Interviewer: The target is cutinase from Hypocrea jecorina: RDWPSINEFLSELAKVMPIGDTITAACDLISDGEDAAASLFGISETENDPCGDVTVLFARGTCDPGNVGVLVGPWFFDSLQTALGSRTLGVKGVPYPASVQDFLSGSVQNGINMANQIKSVLQSCPNTKLVLGGYSQGSMVVHNAASNLDAATMSKISAVVLFGDPYYGKPVANFDAAKTLVVCHDGDNICQGGDIILLPHLTYAEDADTAAAFVVPLVS

The starting design is an 82-residue minibinder: QFEVLEQKPTMQILLSKKTGKRFIIFYFIRDVPVDPKEKGPGVPLKKVKVFVVTVVRPDGSFKLYRADSEKEKDELVARLDQ

Predicted starting complex, target first:
Amino acid sequence: RDWPSINEFLSELAKVMPIGDTITAACDLISDGEDAAASLFGISETENDPCGDVTVLFARGTCDPGNVGVLVGPWFFDSLQTALGSRTLGVKGVPYPASVQDFLSGSVQNGINMANQIKSVLQSCPNTKLVLGGYSQGSMVVHNAASNLDAATMSKISAVVLFGDPYYGKPVANFDAAKTLVVCHDGDNICQGGDIILLPHLTYAEDADTAAAFVVPLVS
Amino acid sequence: QFEVLEQKPTMQILLSKKTGKRFIIFYFIRDVPVDPKEKGPGVPLKKVKVFVVTVVRPDGSFKLYRADSEKEKDELVARLDQ
């Protein structure tokens, strides 16, 4: 499977269904469309791996199924594993509701909970190179997690990769900007602080190889 | 003649034994005016199911279609399964 096929699917979906609604109005459509795409492309929506040589904690977007969703995470993980070669990649989805209400309210508690998960992983897996990833609301969760960690803890993280970030333009707290990649497409209303779901917000699978290439030197 | 590969409350995957095509079918609920000539806030609305049908050919290529009722969806699947 490859990301051009999912972006083709999303482009065709946009022609037959109303895209451009608020996340509140679009939630069920997003969830069902993602389940269809997962079936079509053989995508696992849930990841609960043990730590690898490299471990990714990934926070999915609002209404994404499973714990890593379909539109972004799995493509990033596949590109990253390919770029890592024989080094093992463990992927852990961040267990949080990914609800519309939490998106609208800033997802602060989910960030606090993710901060605890980060500390737990660093403690139980001291030899892993830890990468944080987020898409949409999941990017807010990563920002909020960083805000609830001290600089010493954040310094143990190798990279942060955020897609469709509602806090675009704000630094990840206590973390080196040189180790942070934020991907926001032109026309993505979410990256502009809005709540309108437009096609540019859905097509971040196309950036999976770029994201993987960013991460690999940081986890060497 | 379809084998049901997956059945969820809002999504279904069918395999045609005749053509080898898969049909990935889901729906969403849309509020539409009871009287299609009325517009604006406060008009009476009704809920309709809008179906998305993805036909997946044996070579992996696909195309998406819309149907605005269960009857239209069934007719569409029958037509595409040729």

How does it sit?

Designer: All structures and binding outcomes here are computed, not measured. The binder lays its strands across a mostly helical patch. Its I24, F26 and F28, on strand 3, cover target M17, P18, L29, D32, G33, A36 and L40. Strands 4 and 5 extend the contact over target F9, L13 and V16.

Interviewer: Does the binder substitution F26Q strengthen binding?

Designer: No, predicted binding gets far weaker. Binder F26 rests against target M17, D32, G33 and A36, and with glutamine no reliable pose emerges. A polar amide probably cannot replace a ring covering such small side chains.

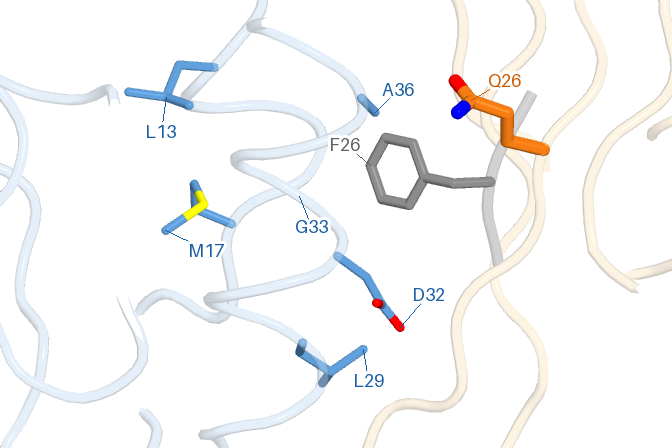
F26Q, with the old side chain gray, the new one orange, and target residues including M17, G33 and A36 blue. Only one of the repeated predictions is pictured each time, with dashes for its possible hydrogen bonds; the text goes by what most predictions agree on, which may be fewer bonds.

Interviewer: Is F28V/F62Y predicted to improve on the running best?

Designer: No, it is a large step backward. Binder F28 contacts target M17, P18 and L29, while binder F62, on strand 5, meets target E8, F9, L40 and F41. The variant has no dependable placement, and this trial cannot separate the two substitutions.

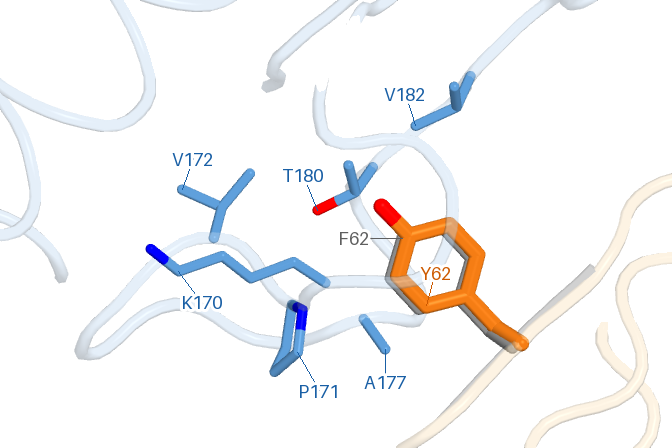
F62Y, with the old binder laid onto the new pose, beside target K170, P171 and V172.

Interviewer: Tell me if T10R compromises binding.

Designer: No, predicted binding is about the same, so the start stays. Binder T10, in a loop, hydrogen-bonds to target D32, whereas arginine forms salt bridges with target D28 and D32. Changes elsewhere may offset that: binder F26 loses target D32 and G33, and binder R22 nears the like charge of target R1.

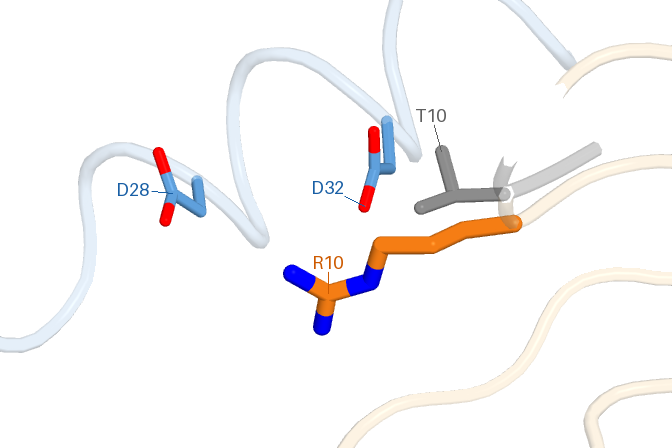
T10R beside target D28 and D32.

Interviewer: Would you expect T10R/I13V to help the binder engage?

Designer: Yes, it should help, and it becomes the running best. Binder R10 lies against target D28 and D32, forming a salt bridge with D28. Binder residue 13, on strand 2, only grazes target S39 before and after. Since T10R alone is neutral, I13V or the pairing seems to matter, though the contacts don't show why.

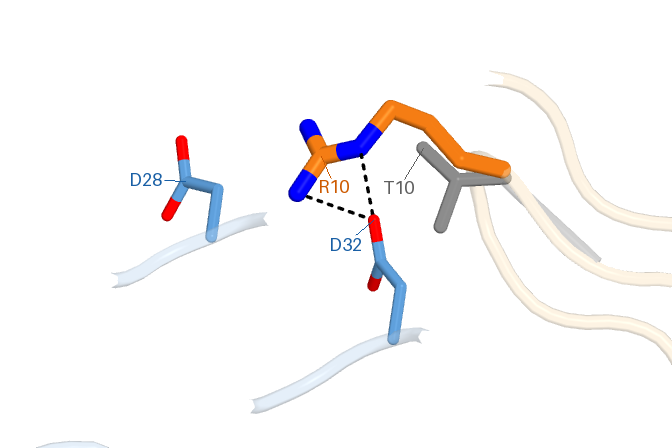
T10R with target D28 and D32.

Interviewer: Does R22T strengthen binding?

Designer: No, modelled binding is far weaker, with no trustworthy pose. Binder R22, on strand 3, only brushes target S39 and L40, which hardly explains so large an effect.

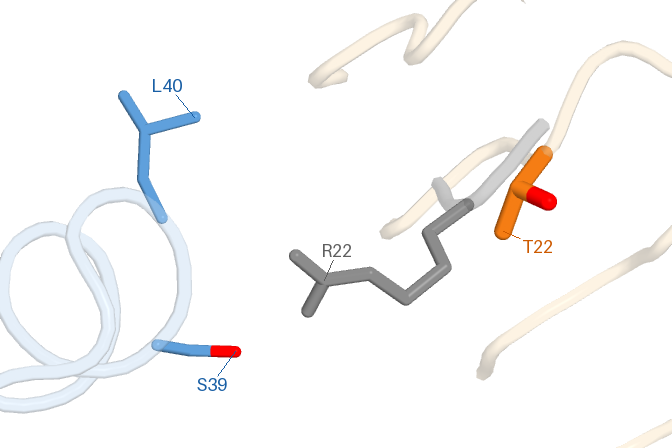
R22T beside target S39 and L40.

Interviewer: Is M11F predicted to be an improvement?

Designer: No, roughly equal, so methionine stays. Either side chain, on strand 2, sits against target D35 and A36. The ring gains no partner, and the salt bridge from binder R10 to target D28 disappears.

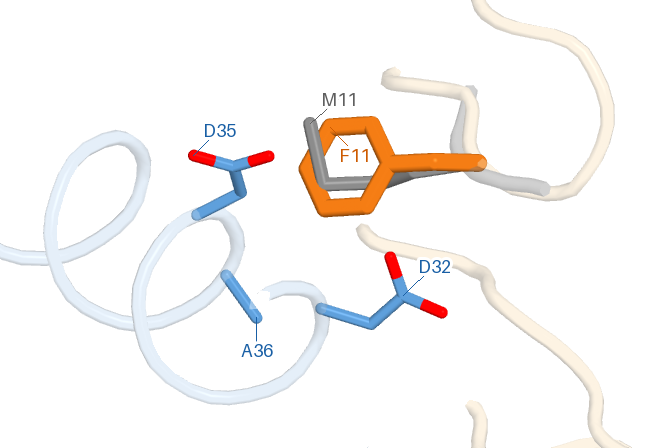
M11F beside target D32, D35 and A36.

Interviewer: Tell me if K8H compromises binding.

Designer: Yes, predicted binding is severely compromised. Binder K8, on strand 1, forms a salt bridge with target D35, and histidine leaves the pose uncertain. Being shorter and mostly uncharged, it probably cannot maintain that pairing.

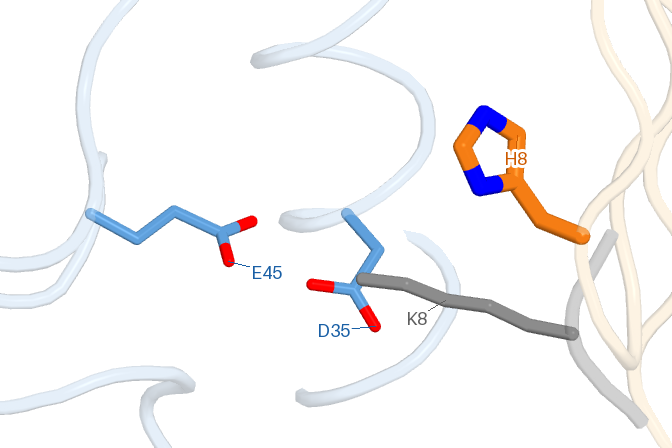
K8H beside target D35 and E45.

Interviewer: Would you expect F62Y alone to help?

Designer: Yes, it should help slightly, and it joins the running best. The ring keeps target F9 and L40, loses F41, and gains a hydrogen bond to the F9 backbone, which may supply the small benefit. That points toward F28V in the earlier pair, although the background differs.

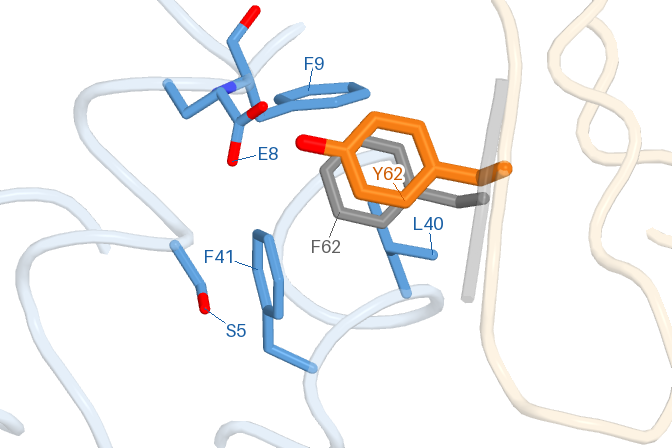
F62Y beside target F9, L40 and F41.

Interviewer: Does I24L/T54W strengthen binding?

Designer: No, computed binding gets far weaker. Binder I24 nestles against target A36, S39 and L40, while binder T54, on strand 4, scarcely reaches target F9. The variant finds no convincing pose. Altered branching or tryptophan's bulk could spoil the fit, but neither is isolated.

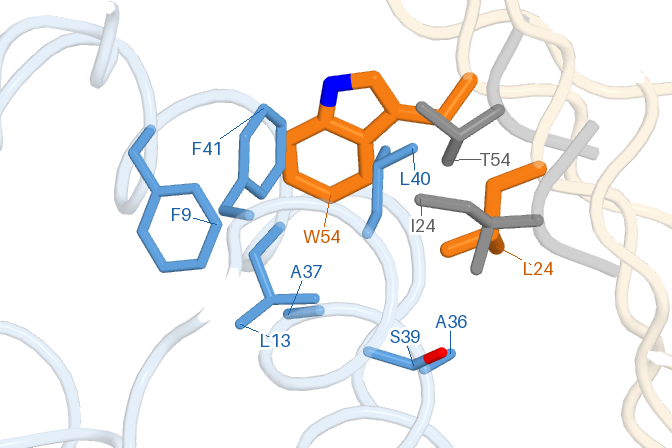
I24L/T54W beside target F9, A36, S39 and L40.

Interviewer: Is V52I/R66M predicted to beat the running best?

Designer: No, it is a step backward. Binder residue 52, on strand 4, still meets target L13 and V16, and binder residue 66, on strand 5, still meets target V16. Binder F28 and R30 even gain contacts with that valine, so the contacts leave the decline unexplained.

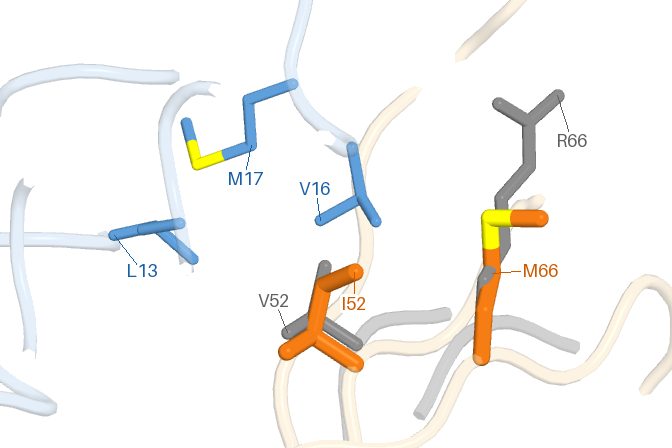
V52I/R66M beside target L13, V16 and M17.

Interviewer: Tell me if K8H compromises binding with F62Y in place.

Designer: Yes, predicted binding is weaker. Here binder K8 forms salt bridges with target D35 and E45, while histidine holds no lasting contact. Binder R10 also loses its bridge to target D32. Both histidine trials suggest that this position needs reach and positive charge.

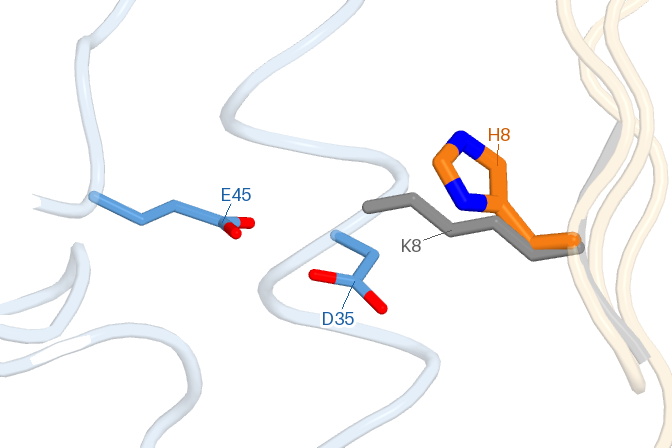
K8H with target D35 and E45.

Interviewer: Would you expect K8Y/F26N to help?

Designer: No, it should greatly hinder engagement, and the pose is unreliable. The pair removes the charge facing target D35 and E45 and the ring covering target L13, M17, D32, G33 and A36. Earlier trials suggest either loss could hurt.

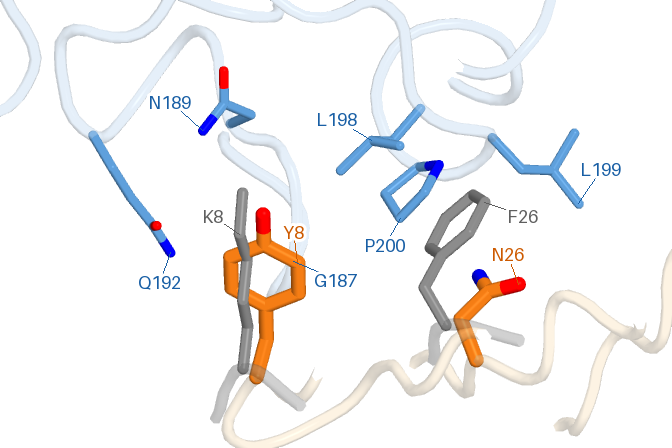
K8Y/F26N, with the old binder laid onto the new pose, beside target N189, Q192 and L198.

Interviewer: Does F28M strengthen binding?

Designer: Yes, predicted binding is far stronger, making this the running best. Methionine keeps target M17 and L29 and trades P18 for D28. Binder F26 gains target L29, binder V50 reaches target M17, and binder R66 hydrogen-bonds to the backbone of target V16. A flexible, nonpolar chain may let the sheet settle better, even though binder R10 loses target D28 and binder F26 loses target L13.

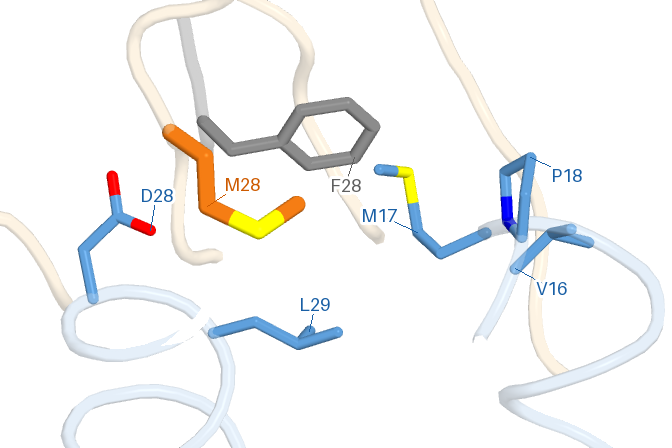
F28M beside target M17, P18, D28 and L29.

Interviewer: Is I24W predicted to be an improvement?

Designer: No, a large step backward. Binder I24 fits against target A36, S39 and L40, while tryptophan yields no credible pose. Its double ring is probably too big for the space against that helix.

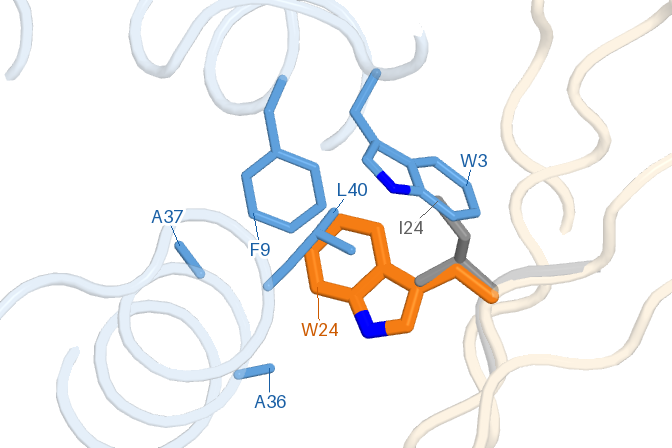
I24W, with the old binder laid onto the new pose, beside target F9, A36 and L40.

Interviewer: Tell me if M11I compromises binding.

Designer: Yes, modelled binding is weaker. Isoleucine still touches target D35 and A36, and binder R10 regains target D28. However, binder E6 loses its hydrogen bond to target S39, and binder K8 its bridge to target E45. Since phenylalanine is tolerated, branching near the backbone may matter more than bulk.

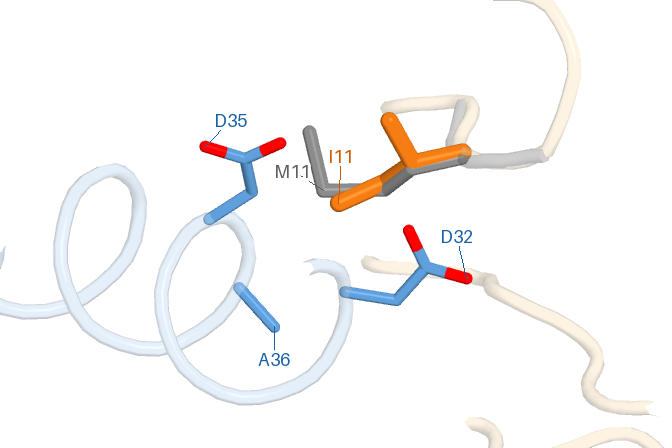
M11I beside target D32, D35 and A36.

Interviewer: Which design is best overall?

Designer: The one carrying T10R/I13V/F28M/F62Y, predicted to bind far better than the start: QFEVLEQKPRMQVLLSKKTGKRFIIFYMIRDVPVDPKEKGPGVPLKKVKVFVVTVVRPDGSYKLYRADSEKEKDELVARLDQ

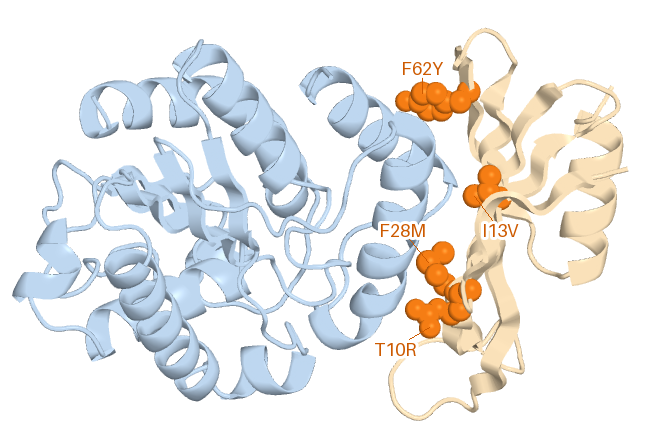
The final complex, target pale blue and binder pale orange, with side chains that differ from the start as orange spheres.

Interviewer: What does this target want from a binder?

Designer: The predictions favor a nonpolar sheet face fitted to its helices. On the binder, that means isoleucine at 24 against target A36 and L40, phenylalanine at 26 over target G33 and A36, and flexible methionine at 28 against target M17 and L29. Binder V52, V56 and L64 extend that face, and tyrosine is slightly preferred at 62.

Around it, they favor binder K8 facing target D35 and E45, binder R10, accompanied by V13, facing target D32, and keeping binder R22. They disfavor histidine at binder position 8, isoleucine at 11, tryptophan at 24 and a polar amide at 26.